# Side-chain changes in an antibody Fv modelled against YbcJ

The starting design was an antibody Fv set against a partly helical face of the ribosome-associated protein YbcJ. Every structure and binding outcome here was computed, and none was measured.

Target: MATFSLGDHPHVDLCDLMKLEGWVESGAMAKIMISGGHVTVNGVKETRKRCKIVAGQKVEFDGESVTVTA

Starting design: VH: EVQLVQSGAEVKKPGSSVKVSCKASGGTSKLAIVSWVRQAPGQGLEWMGGILLIYGITNYAQKFQGRVTITADESTSTAYMELSSLRSEDTAVYYCARGPIDPTRGSVSWGQGTLVTVSS VL: NFMLTQPHSVSESPGKTVTISCTRSSGSIGPNFIYWYQQRPGSAPTTVIYRTDERPSGVPDRFSGSIDSSSNSASLTISGLKTEDEADYYCQSADEEVLGLVFGGGTKLTVL

Modelled complex:
């Protein structure tokens, strides 16, 4: 299972997480994919580009997934 | 591996338009971007614009804004670039390049290039 | 909104190693992927490195890519140079703000 640690941060923005995971070439592309409905958080479509993702949530895009941890 | 085949060379008069095609085969996911890149004789690669295939969203380099139109036809897996108001400095080889939105899905493929010559 | 700068030309002897640099003018180079394209005379470009340091199938492992954060540059390294490596090489990165590509100016590699 792929994981992403928040470290000392309380959350990460959805578009930033996608860029940091290398799922997109740019933040602009992350935002387009999110608003187009290609990204799910805990299995539910999320269209807010700067949705705050917290520990325990699972994010999926195009067959990739990551679980966020503290 | 995606293969890209472009339309043949063209000779055009100043002030006319050209439309170059780029047909894809071998794995045609819509989660991909097609870019058009030109190369004038003896010069480097110059990005003209691109299209995000899933939505048809386009963007163009400032230099070409107003003269270039990029489109795609899903049914034939073909992208097009049309450049209008041609000048002699538009003489170049025009390439299409296609890559997946998620770079882990593969690398960038290039078409063979299309020479467009603009002369009187 | 940024530029990628490459040396105009480099040369090296067969069997040796060459490094071609690609320096980003503003913003950090590290967060984005760098692509390297090889273009032989009269031919279309082909991809030799994607995702900064990955090789497409069929590209020899003597081609490698890297990032140096201290100089804000990417590098293409070609070891065991062969005469067939003589070509122009371009680096490329995606624009951060919009759909778009930024190319370096290109480097002519001569193998003498």
């Amino acid at each position: 299972m792929a994981t992403f640690s928040l470290g000392d941060h309380p959350h990460v923005d959805l578009c930033d997480l996608m860029k940091l995971e290398g799922w997109v070439e740019s933040g602009a592309m992350a935002k387009i994919m999110i608003s187009g409905g290609h990204v799910t958080v805990n299995g539910v479509k999320e269209t807010r580009k700067r949705c705050k993702i917290v520990a325990g949530q699972k994010v999926e895009f195009d067959g990739e997934s990551v679980t966020v941890t503290a | 591996e995606v293969q890209l085949v472009q339309s043949g060379a063209e000779v055009k008069k100043p002030g006319s338009s050209v439309k170059v095609s780029c047909k894809a085969s071998g794995g045609t996911s819509k989660l991909a971007i097609v870019s058009w890149v030109r190369q004038a004789p003896g010069q480097g690669l110059e990005w003209m614009g691109g299209i995000l295939l899933i939505y048809g969203i386009t963007n163009y380099a400032q230099k070409f804004q107003g003269r270039v139109t990029i489109t795609a036809d899903e049914s034939t897996s073909t992208a097009y670039m049309e450049l209008s108001s041609l000048r002699s400095e538009d003489t170049a080889v025009y390439y299409c390049a296609r890559g997946p939105i998620d770079p882990t899905r593969g690398s960038v493929s290039w078409g063979q290039g299309t020479l467009v010559t603009v002369s009187s | 909104n940024f530029m990628l700068t490459q040396p105009h030309s480099v040369s090296e002897s067969p069997g040796k190693t060459v490094t071609i640099s690609c320096t980003r003018s503003s913003g950090s180079i590290g967060p984005n992927f760098i692509y390297w394209y090889q273009q032989r005379p009269g031919s279309a470009p082909t991809t030799v490195i994607y995702r900064t340091d990955e090789r497409p199938s069929g590209v020899p492992d003597r081609f490698s890519g890297s990032i140096d954060s201290s100089s804000n540059s990417a590098s293409l390294t070609i070891s065991g140079l062969k005469t067939e490596d003589e070509a122009d090489y371009y680096c490329q990165s995606a624009d951060e703000e919009v759909l778009g590509l930024v190319f370096g100016g290109g480097t002519k590699l001569t193998v003498l």

With each chain numbered sequentially, the heavy loops covered target Met29, Ile32 and Met33 on a helix, and CDR-H3 reached across to target Trp23, Asp62 and Glu64. Alongside, CDR-L1 met target Lys19, Gly22 and Glu25.

## 1. Heavy Ile33Asn

Heavy Ile33, in CDR-H1, rested against target Met29. With asparagine there, the predicted grip on the target was far looser, and isoleucine stayed. The variant could not be placed reliably, so a mismatch between a polar amide and the greasy methionine is only a plausible explanation.

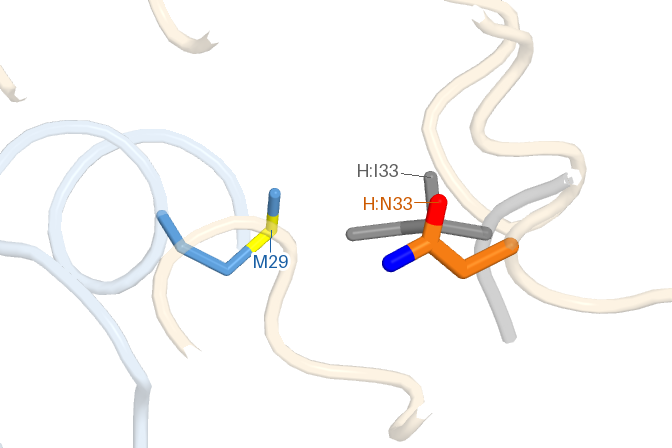
Heavy Ile33Asn laid onto the earlier pose, with the old side chain gray, the new one orange and target Met29 blue. Here and below, any dashes link polar atoms that lie close in one sampled model; some don't hold up in repeat predictions, and the text doesn't count them.

## 2. Heavy Ile101Thr

Heavy Ile101, in CDR-H3, lay against target Met29 and Met33. Versus the starting design, the threonine variant was predicted to be the weaker binder and was dropped. Threonine made no lasting contact, and heavy Pro103 and Thr104 lost contacts too. Its hydroxyl probably suited the two methionines poorly.

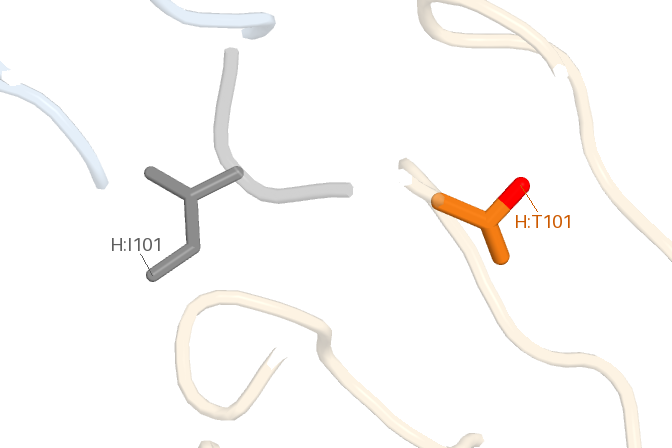
Heavy Ile101Thr, with the old binder laid onto the new pose and no target residue near enough to draw.

## 3. Heavy Thr104Tyr

Heavy Thr104, in CDR-H3, hydrogen-bonded to target Glu64. Per the model, tyrosine greatly enhanced recognition of the target, and it was carried forward. The ring lay against target Gly22, Trp23 and Glu64, while CDR-H1 and CDR-H2 gained packing on the helix. The broader contact apparently outweighed several lost hydrogen bonds.

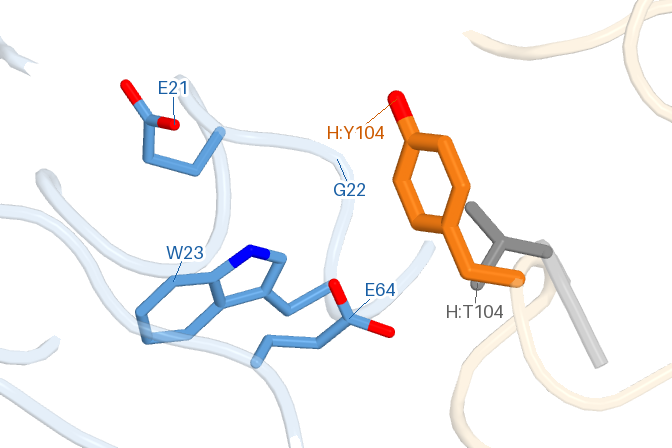
Heavy Thr104Tyr with target Glu21, Gly22, Trp23 and Glu64.

## 4. Heavy Arg105Asn

Heavy Arg105, in CDR-H3, now leaned on target Asp62. The asparagine variant's modelled grip was far looser, so arginine remained. Asparagine held no stable contact, and light Glu96 and Glu97 lost backbone hydrogen bonds to target Gly27 and Ala28. This acidic patch may favor length, positive charge or both.

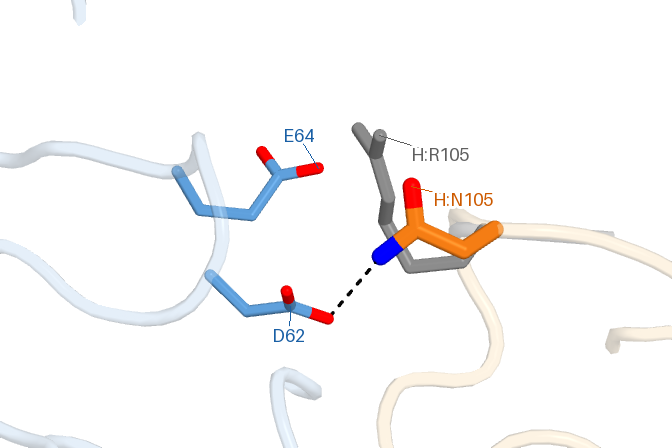
Heavy Arg105Asn with target Asp62 and Glu64.

## 5. Heavy Leu31Phe

Heavy Leu31, in CDR-H1, touched target Met33 and Asp62. Against the best design so far, the phenylalanine variant was predicted to bind far more weakly and was set aside. The ring reached target His38, Phe61 and Asp62 but left Met33, and the same two light-chain backbone bonds disappeared. Its bulk may have disturbed how the Fv sat.

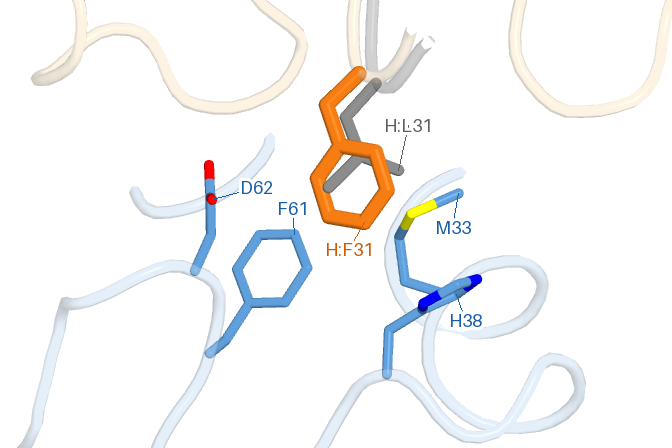
Heavy Leu31Phe with target Met33, His38, Phe61 and Asp62.

## 6. Light Asn32Ser

Light Asn32, in CDR-L1, hydrogen-bonded to target Lys19 and the backbone of target Glu25. In the model, serine severely impaired recognition, and asparagine was retained. Serine kept neither bond, and some heavy-chain packing on target Ile32 and Met33 also went. It may have been too short to reach the target.

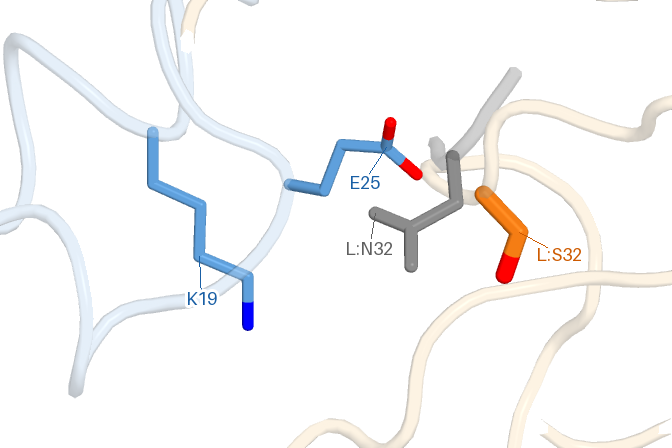
Light Asn32Ser with target Lys19 and Glu25.

## 7. Light Asn32Glu

The same light Asn32, bonded to target Lys19 and Glu25, next became glutamate. The computed grip was far looser, and the change was discarded. Glutamate formed a salt bridge with target Lys19 and a hydrogen bond to the backbone of target Gly27, but the pose shifted and heavy Ile101 left both methionines. That lost packing probably cost more than the charge pair returned.

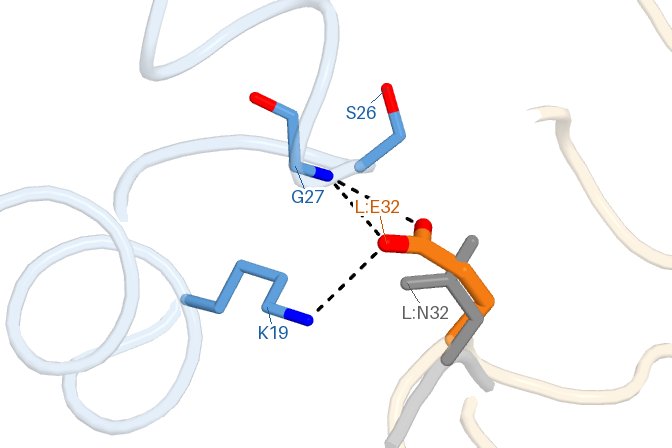
Light Asn32Glu with target Lys19, Ser26 and Gly27, the old binder laid onto the new pose.

## 8. Heavy Tyr104Met

Heavy Tyr104 spanned target Gly22, Trp23 and Glu64. Compared with the best design so far, the methionine variant was expected to be a much weaker binder, so tyrosine stayed. Of those three contacts, methionine kept only Glu64, suggesting that a flexible hydrophobic chain could not replace a broad, flat ring.

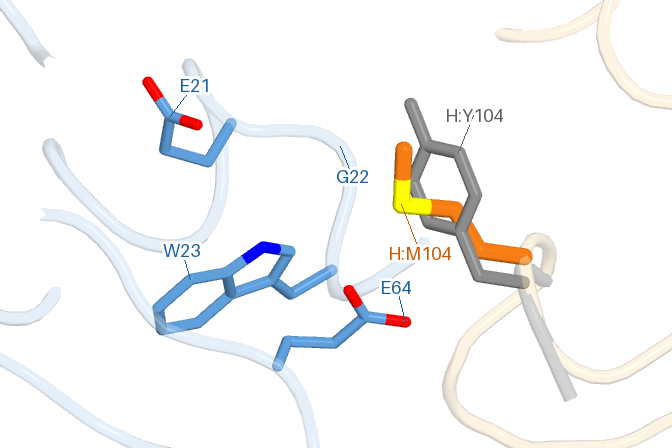
Heavy Tyr104Met with target Glu21, Gly22, Trp23 and Glu64.

## 9. Heavy Ile101Val

Heavy Ile101, still against target Met29 and Met33, was shortened by one carbon. Per the model, valine enhanced recognition, and it joined heavy Tyr104 in the best design so far. It kept both methionine contacts, while heavy Pro103 gained target Trp23 and heavy Arg105 formed a salt bridge with target Glu64. A smaller, still nonpolar side chain may have let CDR-H3 settle better.

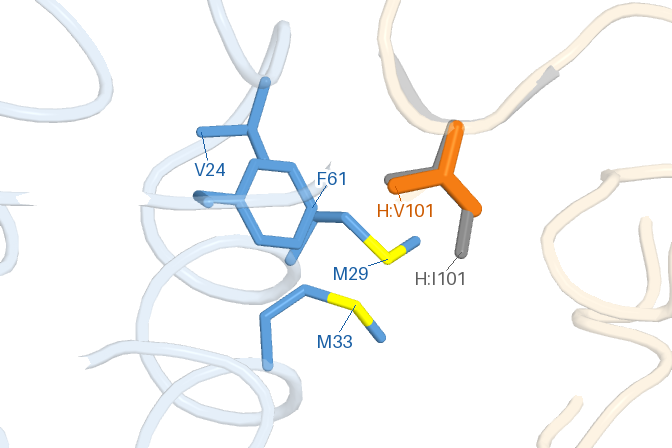
Heavy Ile101Val with target Val24, Met29, Met33 and Phe61.

## 10. Heavy Asp102Asn

Heavy Asp102, in CDR-H3, touched target Trp23, Phe61, Asp62 and Glu64, its charge close to both acids. The asparagine variant's predicted grip was tighter, and the change was kept. The amide retained the first three contacts and hydrogen-bonded to the backbone of target Asp62, as heavy Arg105 now did too. Relief of charge repulsion likely helped.

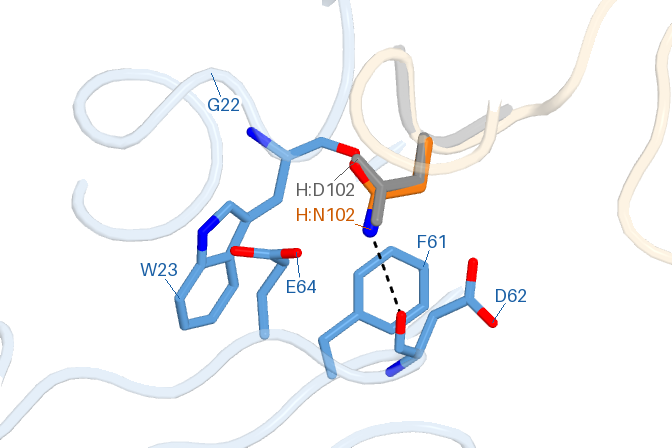
Heavy Asp102Asn with target Gly22, Trp23, Phe61, Asp62 and Glu64.

## 11. Light Tyr35Met

Light Tyr35, in CDR-L1, lay against target Glu25 and hydrogen-bonded to it. Versus the best design so far, the methionine variant was predicted to bind about equally well, and tyrosine stayed. Methionine had no persistent contact, so the original bond may have added little, as often happens when water competes for polar groups.

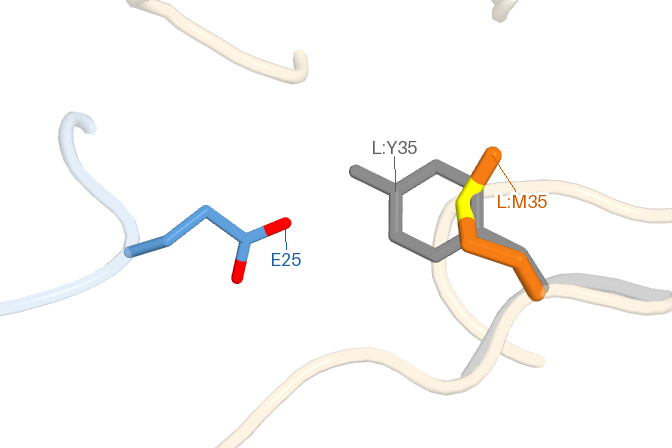
Light Tyr35Met with target Glu25.

## 12. Heavy Asn102Ile

Heavy Asn102 touched target Trp23, Phe61 and Asp62, bonding to the backbone of the last. Isoleucine impaired modelled recognition and was not kept. It held both aromatic contacts but lost target Asp62, as did the packing of heavy Arg105. The site seemed to reward a neutral side chain that could also hydrogen-bond.

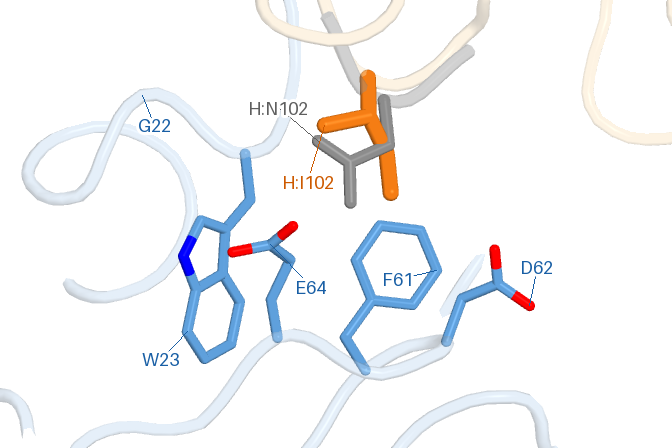
Heavy Asn102Ile with target Gly22, Trp23, Phe61, Asp62 and Glu64.

## 13. Light Phe33Trp

Light Phe33, in CDR-L1, sat over target Gly22. With tryptophan, the computed grip was hardly tighter or looser, so phenylalanine remained. The indole kept that contact and added a hydrogen bond to the glycine's backbone. Either ring apparently covered the spot adequately.

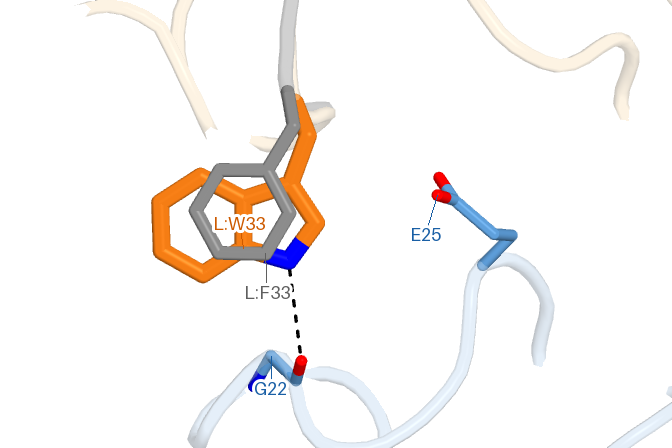
Light Phe33Trp with target Gly22 and Glu25.

## 14. Light Asn32Tyr

By now light Asn32 bonded only to target Lys19. The tyrosine variant was predicted to bind about as well as the best design so far and was not adopted. Tyrosine merely grazed target Lys19 and Glu25, so the hydrogen bond looked dispensable in this background. The contacts do not fully explain why serine had fared so much worse in the earlier one.

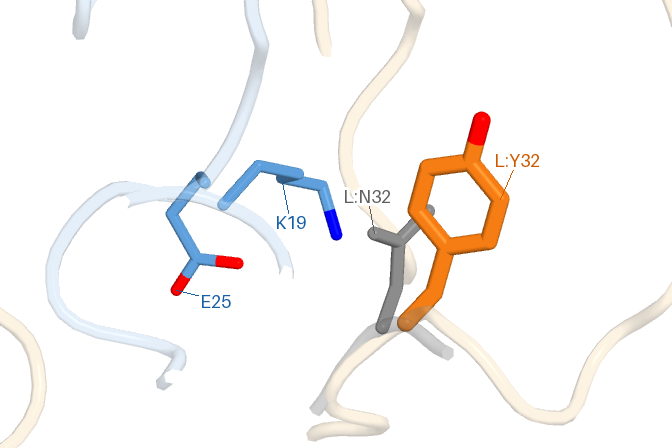
Light Asn32Tyr with target Lys19 and Glu25.

## 15. Heavy Arg105Lys

Heavy Arg105 lay on target Asp62, bonded to its backbone and paired with target Glu64. Per the model, lysine left recognition essentially intact, and arginine stayed. Lysine kept only the packing against Asp62. A long, positive side chain therefore seemed to matter more than arginine's particular bonds.

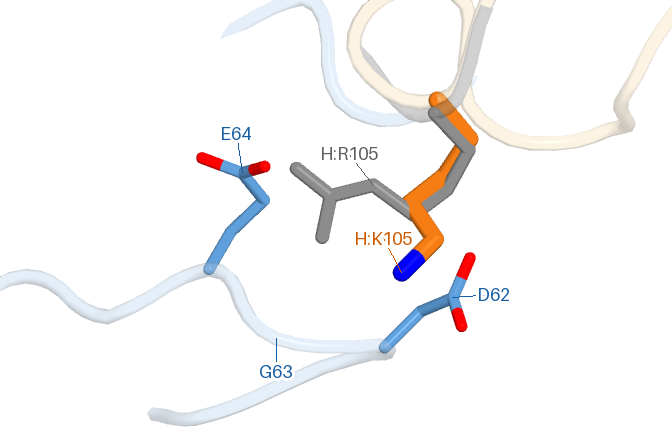
Heavy Arg105Lys with target Asp62, Gly63 and Glu64.

## The final design and what YbcJ wants

The best design overall carried heavy Ile101Val/Asp102Asn/Thr104Tyr. It was predicted to bind far better than the start, with a confidently modelled interface.

Final design: VH: EVQLVQSGAEVKKPGSSVKVSCKASGGTSKLAIVSWVRQAPGQGLEWMGGILLIYGITNYAQKFQGRVTITADESTSTAYMELSSLRSEDTAVYYCARGPVNPYRGSVSWGQGTLVTVSS VL: NFMLTQPHSVSESPGKTVTISCTRSSGSIGPNFIYWYQQRPGSAPTTVIYRTDERPSGVPDRFSGSIDSSSNSASLTISGLKTEDEADYYCQSADEEVLGLVFGGGTKLTVL

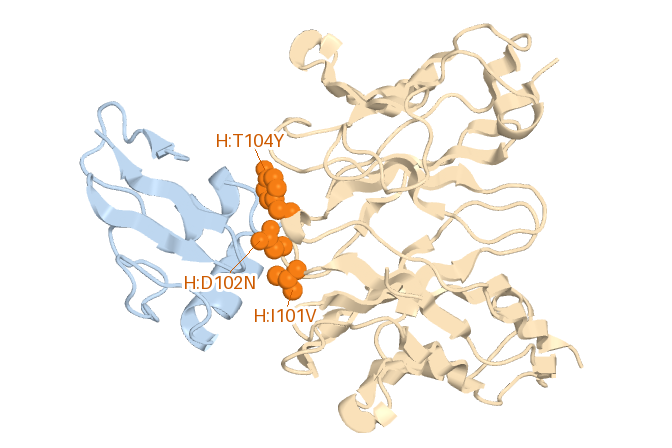
The final complex, with the target pale blue, the binder pale orange and heavy Ile101Val/Asp102Asn/Thr104Tyr as orange spheres.

CDR-H3 carried the center of the interface. The predictions favored a compact nonpolar residue at heavy 101 against target Met29 and Met33, and a neutral amide at heavy 102 beside target Asp62. They also favored tyrosine's ring at heavy 104 over target Gly22 and Trp23, and a long, positive side chain at heavy 105 by the acidic patch.

Around that center, they preferred the aliphatic heavy Leu31 and Ile33 to a bulkier and a polar replacement, respectively. Light 33 accepted another aromatic ring and light 35 a methionine, while light 32 accommodated asparagine or tyrosine but fared badly with serine or glutamate. Overall, the predictions argued against polar groups facing the target's methionines, negative charge beside its Asp62 and Glu64, and new contacts made at the expense of packing on its helix.